Interviewer: How does a binder grip a patch of small, nonpolar side chains ringed by charged ones? That is the problem at this site on an NAD(P)H-dependent oxidoreductase from Deinococci.

The target is: MTRLVLVVAHPDAGSFGHALAAATEAAATAAGATVRRHDLYADGFDPRMPASEVGTTTFADALTARYAAEVLAADALVVVHPVWFFQVPAALKGWVDRVLREGVVYRLGGGGAVEGLLAARAALVLNTANSPLEVEEGLGDPLDVFWRRVVFGYGGVRDVRRLRFAKVADSTPAARAAWLEEARGAVTALVSDLRHGG

The starting minibinder, 87 residues long, is: VTIDPEDLERSLANIAKFHNITSGPNAGVTLDQGLFFLAVVLSLDPGDDPDEEEQDEFRERYAALADPETGKITFEQLEELLREMLQ

A model of the two together, with the target as the first chain:
């Protein structure tokens, strides 16, 4: 059975980000995947790195340890988040800091060599933003570097797919419905590729 | 509670990987770690514990295997315990 981790980082359950998360979870399940949801706000996830975790592979709380165990077991990750100040929300950065830290999802060798420890073969990142895409691109697309080269690159995941939904605050219901269908299609394709070796 | 055998074996391989990363391949398993792994294999929602009957069954089986000097079981013993309990 294909296993997905779905990370959702929006404080408002009524947000378009949560609508995307629900649509992708339903589509993944319909395609034959098991989905484990990391809803950072609803789960009460603490983004603050405790001192006891710095430089260790231990976890200060069971929720964060459960997140790490599920991430290491996943065949793919799906991440749904708003673009805040051209970056991830603080809650999601804390998830990266604590769950995806050195020793857990990657190791450093001599000379700066990097060994990724994720079993995942692919990742899908769904971004919602109020600004036009051209603004983000004019700044050098910092989230593409962050997800593709830093987070998933260090973890050993080379297949990183992104969907970016811009001008969400000004969007129509028809546009949002089309974006939900695009997200469903992307997740269905992701699960199909994992099941067919692709 | 029972789990499909193929899903159980994959889950056992996954917790073995997690244990190796966080504790080391030859590290013993404490009761608290064992209960954590039970919750992971059962695929419980974050923050949820196994029900009281499942926890009591696990504790009883764990106690029968635990090394009297260290209070721990081996990871191999944990795997077999979970197979017997959930298969």
């Amino acid at each position: 059975m294909t296993r997905l981790v779905l990370v959702v980082a929006h404080p408002d359950a009524g947000s378009f980000g949560h609508a995307l998360a629900a649509a992708t979870e339903a589509a993944a399940t319909a395609a034959g995947a098991t989905v484990r949801r990391h809803d950072l706000y609803a789960d009460g996830f603490d983004p603050r790195m405790p001192a006891s975790e710095v430089g260790t592979t231990t976890f200060a709380d069971a929720l964060t340890a459960r997140y790490a165990a599920e991430v290491l077991a996943a065949d793919a990750l799906v991440v749904v988040h708003p673009v805040w100040f051209f970056q991830v929300p603080a809650a999601l950065k804390g998830w990266v800091d604590r769950v995806l830290r050195e020793g857990v999802v990657y190791r450093l060798g001599g000379g700066g060599a990097v060994e990724g420890l994720l079993a995942a073969r692919a990742a899908l990142v769904l971004n919602t933003a109020n600004s036009p895409l051209e603004v983000e691109e004019g700044l050098g697309d910092p989230l593409d570097v962050f997800w593709r080269r830093v987070v998933f690159g260090y973890g050993g995941v080379r297949d990183v797919r992104r969907l970016r939904f811009a001008k969400v605050a000004d969007s129509t219901p028809a546009a949002r419905a089309a974006w939900l269908e695009e997200a469903r299609g992307a997740v269905t394709a992701l699960v199909s590729d994992l099941r067919h070796g692709g | 509670v029972t789990i499909d055998p193929e899903d159980l074996e994959r889950s056992l391989a996954n917790i073995a990987k997690f244990h190796n990363i966080t504790s080391g391949p030859n590290a013993g398993v404490t009761l608290d770690q064992g209960l954590f792994f039970l919750a992971v294999v059962l695929s419980l929602d974050p923050g949820d514990d196994p029900d009281e009957e499942e926890q009591d069954e696990f504790r009883e089986r764990y106690a029968a295997l635990a090394d009297p000097e260290t209070g721990k079981i081996t990871f191999e013993q944990l795997e077999e315990l979970l197979r017997e309990m959930l298969q």

Designer: Nothing here is measured in a lab; the structures and each mutation's effect are computed predictions. At the start, the binder's F18 and I21 in helix 1, with F36 and V40 in helix 2, cover a target helix bearing A65, A68, A69 and L72. Polar contacts around that patch reach the target's R3, R36, R66 and D75.

Interviewer: Does L44E bring about stronger binding than the starting design has?

Designer: No, predicted binding weakens. In helix 2, L44 hydrogen-bonds through its backbone to the target's R36 and R66. Glutamate might seem to suit those arginines, but the variant has no reliable placement on the target, so the contacts leave the loss unexplained.

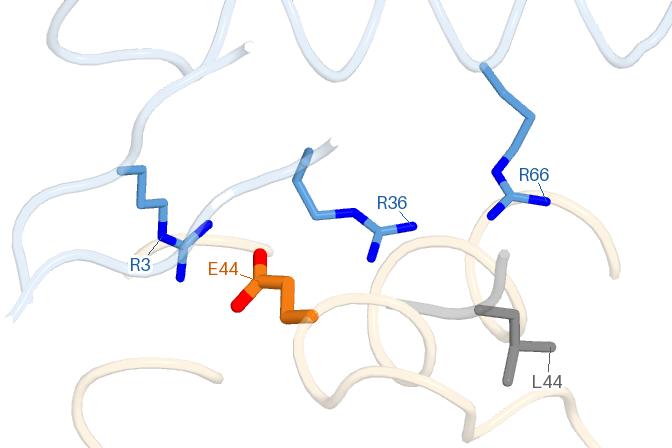
L44E near target R3, R36 and R66, with the old side chain gray, the new one orange and target residues blue. Each close-up shows one of several predicted models, with close polar atoms joined by dashes; the text follows the consensus of the predictions, so the two can differ.

Interviewer: Is it correct that the variant with V40A and D48E outperforms the start?

Designer: No, it is predicted to underperform. V40 rests against target A69, while D48, in a loop, only grazes target R66. The new pose is uncertain. Alanine may be too short to cover A69, but the two mutations cannot be judged separately.

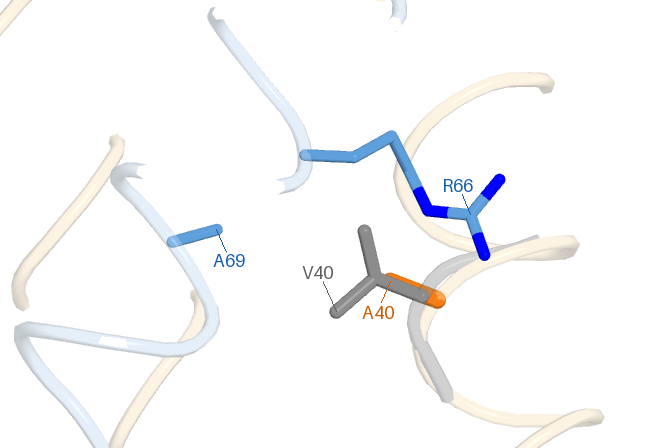
V40A with target R66 and A69.

Interviewer: Is K17I tolerated without loss of affinity?

Designer: No, modelled affinity falls. K17 in helix 1 hydrogen-bonds to the backbone of target L117. An isoleucine side chain cannot donate a hydrogen bond, which is a plausible cause, although no dependable pose confirms it.

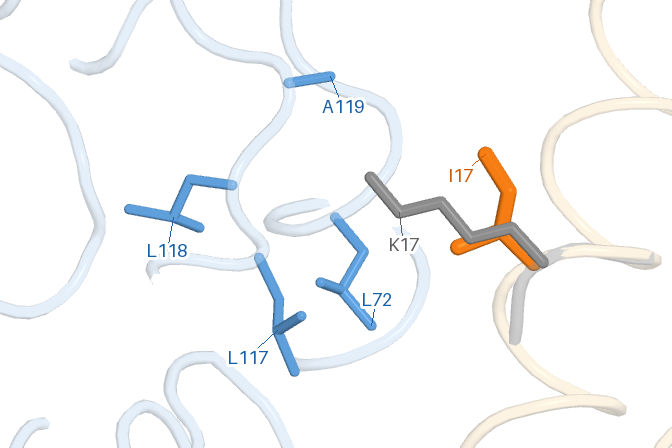
K17I with target L72, L117, L118 and A119.

Interviewer: Does P46E favor or disfavor binding?

Designer: It disfavors binding in the prediction. P46, at the end of helix 2, lies against the target's D43, L63 and Y67. An acid might be unwelcome near D43, but where the glutamate sits is unresolved.

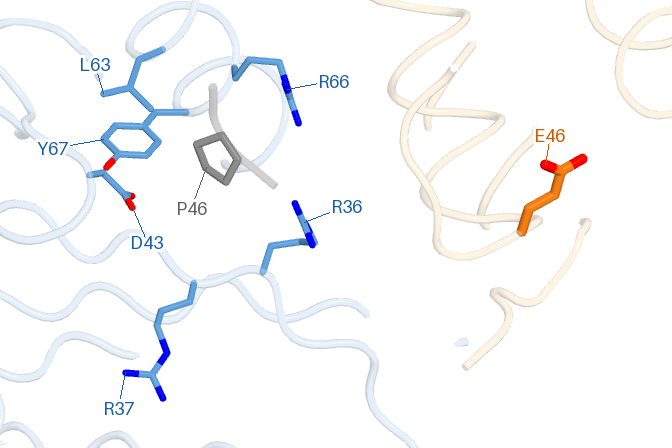
P46E with target residues including D43, L63 and Y67.

Interviewer: Weaker or stronger: the binder with L44Q?

Designer: Weaker, as computed, and it is unclear whether the backbone bonds to target R36 and R66 survive. Neutral glutamine loses as glutamate does, which suggests that leucine's nonpolar character or shape matters here.

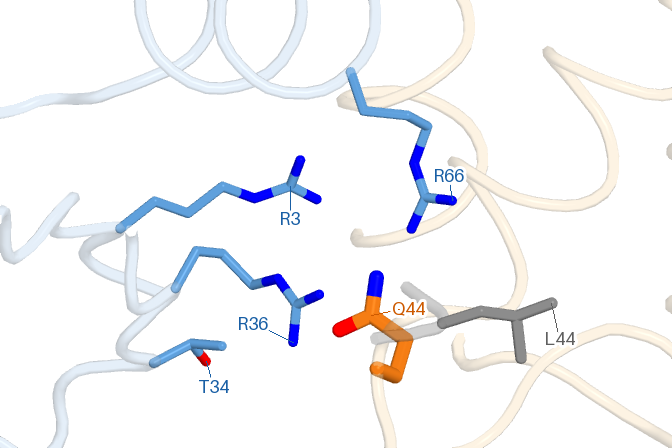
L44Q with target R3, T34, R36 and R66.

Interviewer: Does I21T give stronger binding than the start?

Designer: No, binding is expected to weaken. I21 touches target L72. Threonine keeps the branched shape but is smaller and more polar, so it may give up that contact without gaining another. Its own contacts are uncertain.

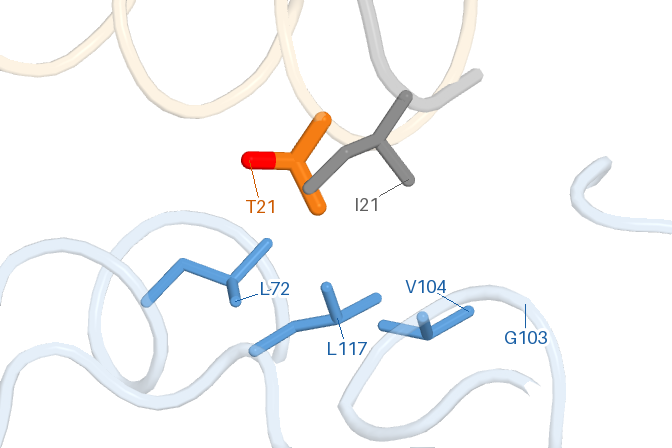
I21T with target L72, G103, V104 and L117.

Interviewer: Is it fair to say that F18I with P46W outperforms the start?

Designer: No, the pair underperforms in the prediction, with no settled pose. F18 nestles among the target's F59, A68 and A69, and P46 meets its D43, L63 and Y67. Losing the broad phenyl ring could hurt, as could adding a bulky tryptophan.

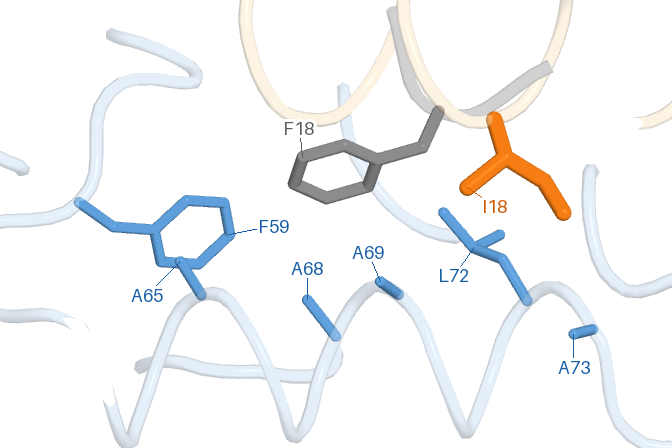
F18I with target residues including F59, A68 and A69.

Interviewer: Is I21N tolerated without loss of affinity?

Designer: Yes, and predicted affinity even improves. Position 21 trades its packing against target L72 for a hydrogen bond to the backbone of target V104, while the binder's F18 picks up L72. Asparagine's amide reaches farther than threonine's hydroxyl, which may explain their different outcomes. This becomes the best design so far, and I21N carries forward.

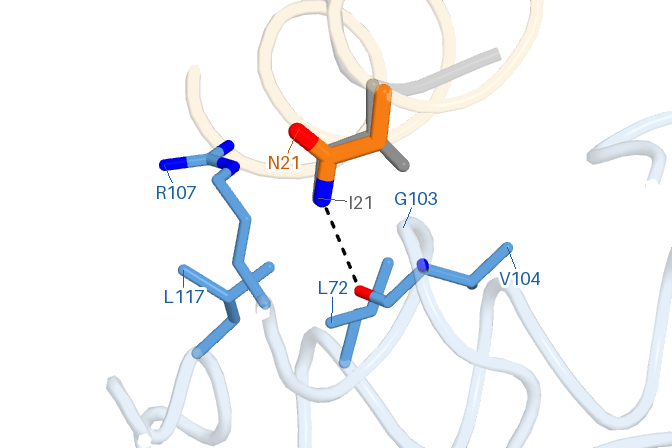
I21N with target L72, G103, V104, R107 and L117.

Interviewer: On that background, do D45N and Y62F together favor or disfavor binding?

Designer: They strongly disfavor it, as modelled. D45 in helix 2 has a salt bridge to target R36 and a backbone hydrogen bond to target R66. Y62 in helix 3 has no lasting target contact. Removing the charge could cost the bridge, and removing the hydroxyl could affect the binder's fold, but no trustworthy pose settles it.

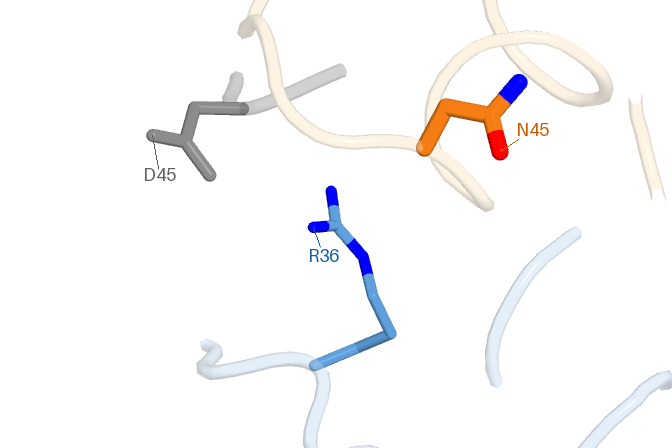
D45N with target R36.

Interviewer: Weaker or stronger: the binder with D4E and D45N?

Designer: Much weaker, by prediction, and without a clear placement. The binder's D4 is in a loop with no consistent target contact. Since both pairs share D45N, suspicion falls on losing the salt bridge to target R36, though neither isolates it.

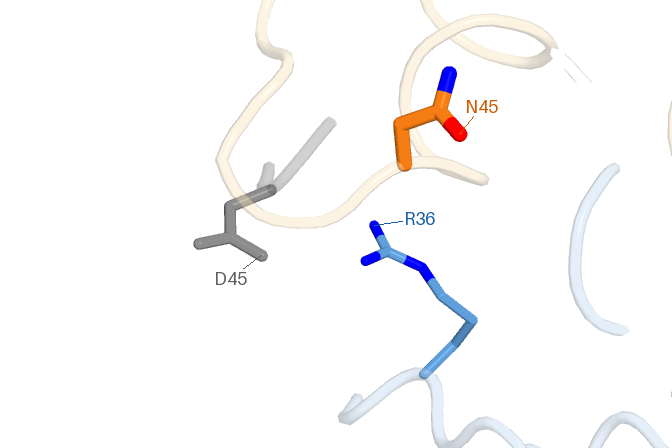
D45N beside target R36.

Interviewer: Does F37Y bring stronger binding than the best design so far?

Designer: No, computed binding weakens sharply. F37 in helix 2 makes no stable contact with the target, and the variant's pose is unresolved, so the contacts offer no explanation. The added hydroxyl might disturb the binder's own packing.

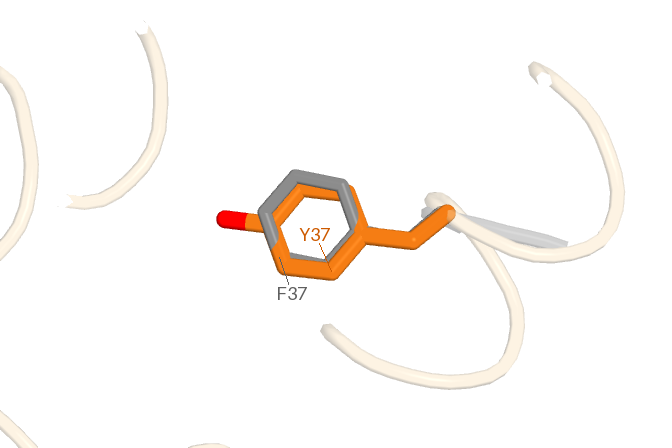
F37Y, with no target residue near enough to draw.

Interviewer: Is it correct that P46A outperforms the best design so far?

Designer: Yes, by a large predicted margin. In that design P46 touches target L63, whereas alanine has no steady partner. Elsewhere, the binder's D7 gains a hydrogen bond to the backbone of target M1, K17 meets target L72, and F18 reaches target V104. The binder's L44 and D45 let go of target R36, and D45 now pairs with target R3. Proline constrains the backbone and lacks an amide hydrogen, so a small, neutral replacement may let the helices settle differently. P46A is kept.

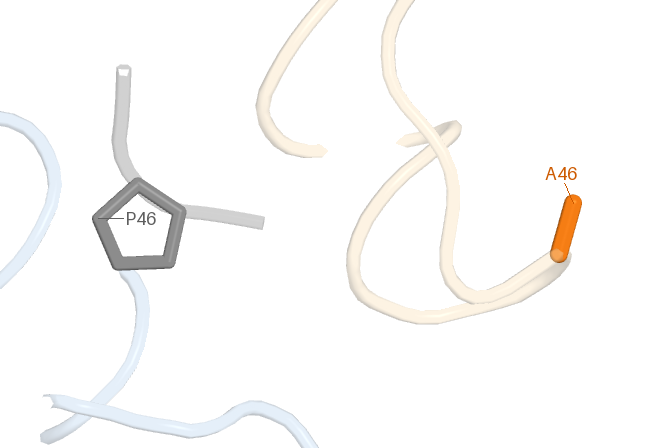
P46A, with no target residue within drawing range.

Interviewer: Are D45N and A46I together tolerated without loss of affinity?

Designer: Yes, and modelled affinity even rises. Position 45 exchanges its salt bridge with target R3 for a hydrogen bond, and its backbone bonds to target T34, which I46 only brushes. The backbone of binder L44 switches from T34 to R3. Neither mutation earns the credit alone, but the charge at 45 may matter less once it no longer pairs with target R36. Both carry forward.

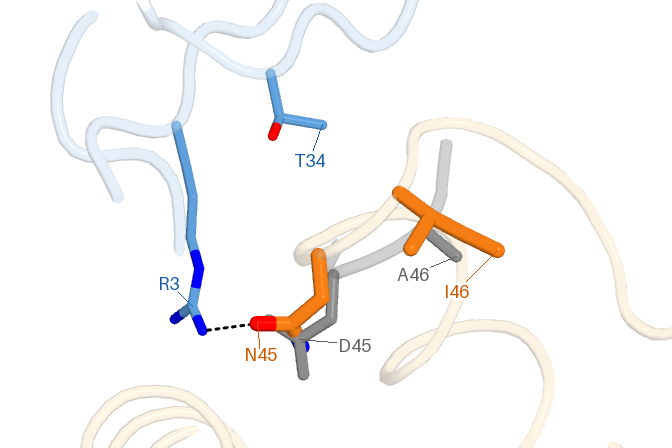
D45N and A46I with target R3 and T34.

Interviewer: Does A39L favor or disfavor binding?

Designer: It heavily disfavors predicted binding. A39 in helix 2 hydrogen-bonds through its backbone to target R66. Such a close approach may leave no room for leucine, though the variant cannot be placed reliably.

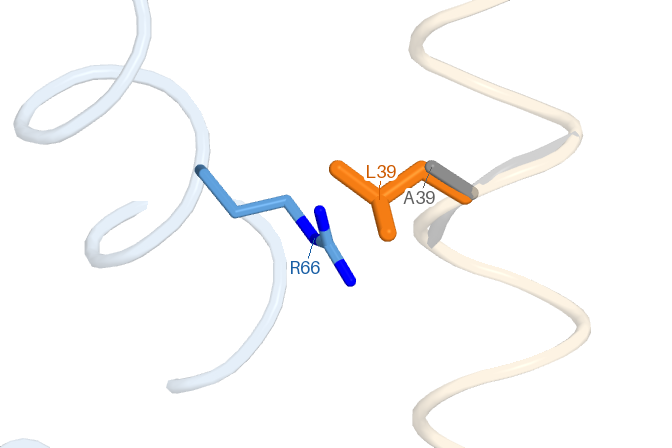
A39L with target R66.

Interviewer: Weaker or stronger: the binder with F18M and G47Y?

Designer: Far weaker, as computed, with the new contacts undetermined. F18 now spans the target's F59, A68, A69, L72 and V104, while loop residue G47 skims its T34 and V35. Flexible methionine may fill the ring's place poorly, or tyrosine may crowd the loop.

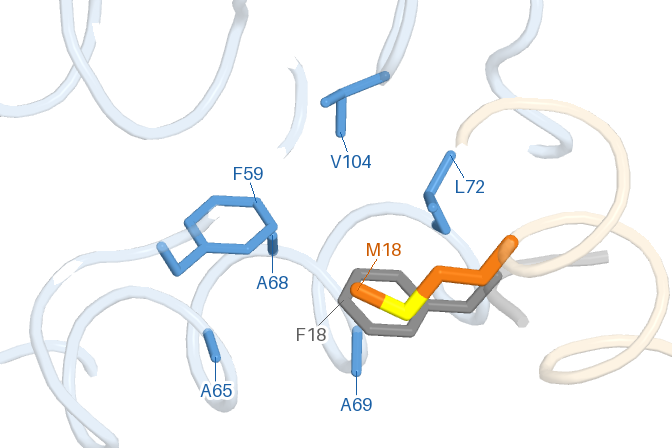
F18M with target F59, A65, A68, A69, L72 and V104.

Interviewer: Does S11R strengthen binding over the best design so far?

Designer: No, expected binding drops steeply. S11 in helix 1 hydrogen-bonds to target R3. No firm pose emerges, but replacing a small hydroxyl with a long, positive side chain beside an arginine plausibly brings crowding and repulsion.

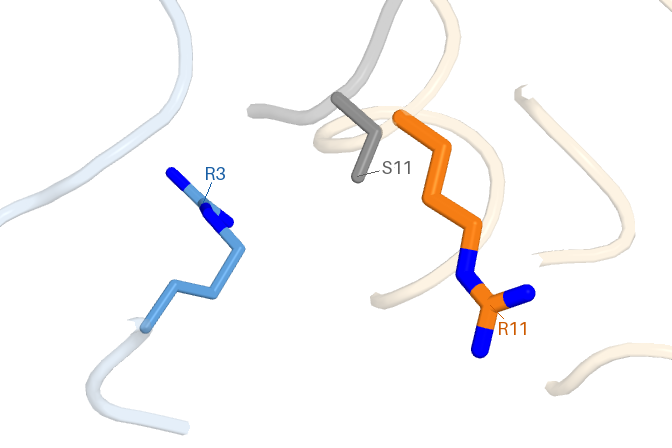
S11R with target R3.

Interviewer: Is it correct that N21G with G47K outperforms the best design so far?

Designer: No, it is predicted to fall far short. N21 bonds to the backbone of target V104 and, through its own backbone, to target T57. Glycine removes the side-chain amide and may loosen helix 1, while lysine adds bulk and charge near target T34 and V35. The pose is uncertain, and either mutation could be responsible.

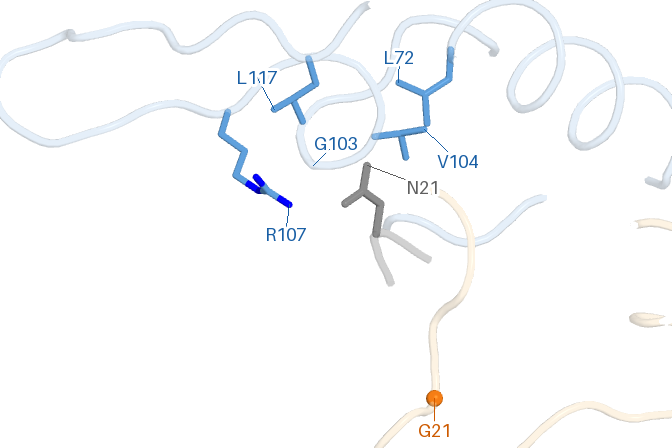
N21G with target L72, G103, V104, R107 and L117.

Interviewer: Which design is best overall?

Designer: The one carrying I21N, D45N and P46I, the last reached by way of alanine. It is predicted to bind far better than the start, with a confidently modelled interface.

Its sequence is: VTIDPEDLERSLANIAKFHNNTSGPNAGVTLDQGLFFLAVVLSLNIGDDPDEEEQDEFRERYAALADPETGKITFEQLEELLREMLQ

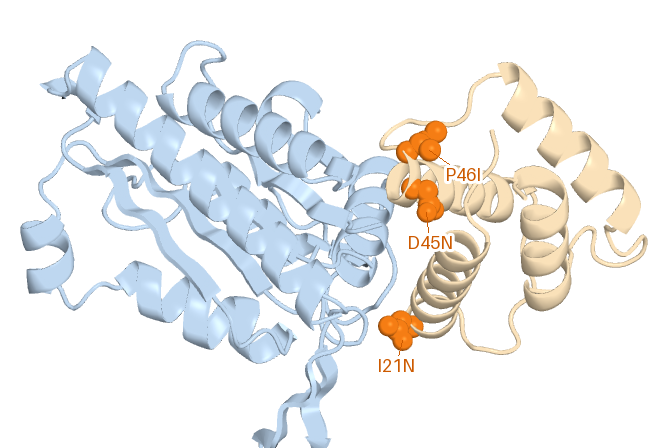
The final complex, with the target pale blue, the binder pale orange and side chains that differ from the start as orange spheres.

Interviewer: What does this target want from a binder?

Designer: The predictions favor a nonpolar center with a hydrogen-bonding rim. The binder's aromatic F18 and F36, with V40 and L44, cover the target's alanine-rich helix. On one side, lysine at 17 and asparagine at 21 bond to the target's backbone. On the other, binder D7, S11, L44 and N45 engage target R3. Salt bridges join binder R10 to target D75, and binder D49 to target R36 and R66.

At the end of helix 2, the predictions favor alanine over proline at 46, and then isoleucine there together with asparagine at 45. They disfavor glutamate or glutamine at 44, glutamate at 46, isoleucine at 17 and threonine at 21, and strongly disfavor arginine at 11, tyrosine at 37 and leucine at 39. Keeping F18, V40 and G47 looks prudent, though that rests on paired mutations. An acid at 45 seems worth keeping while it pairs with target R36, so choose that side chain for the partner it faces in the current pose.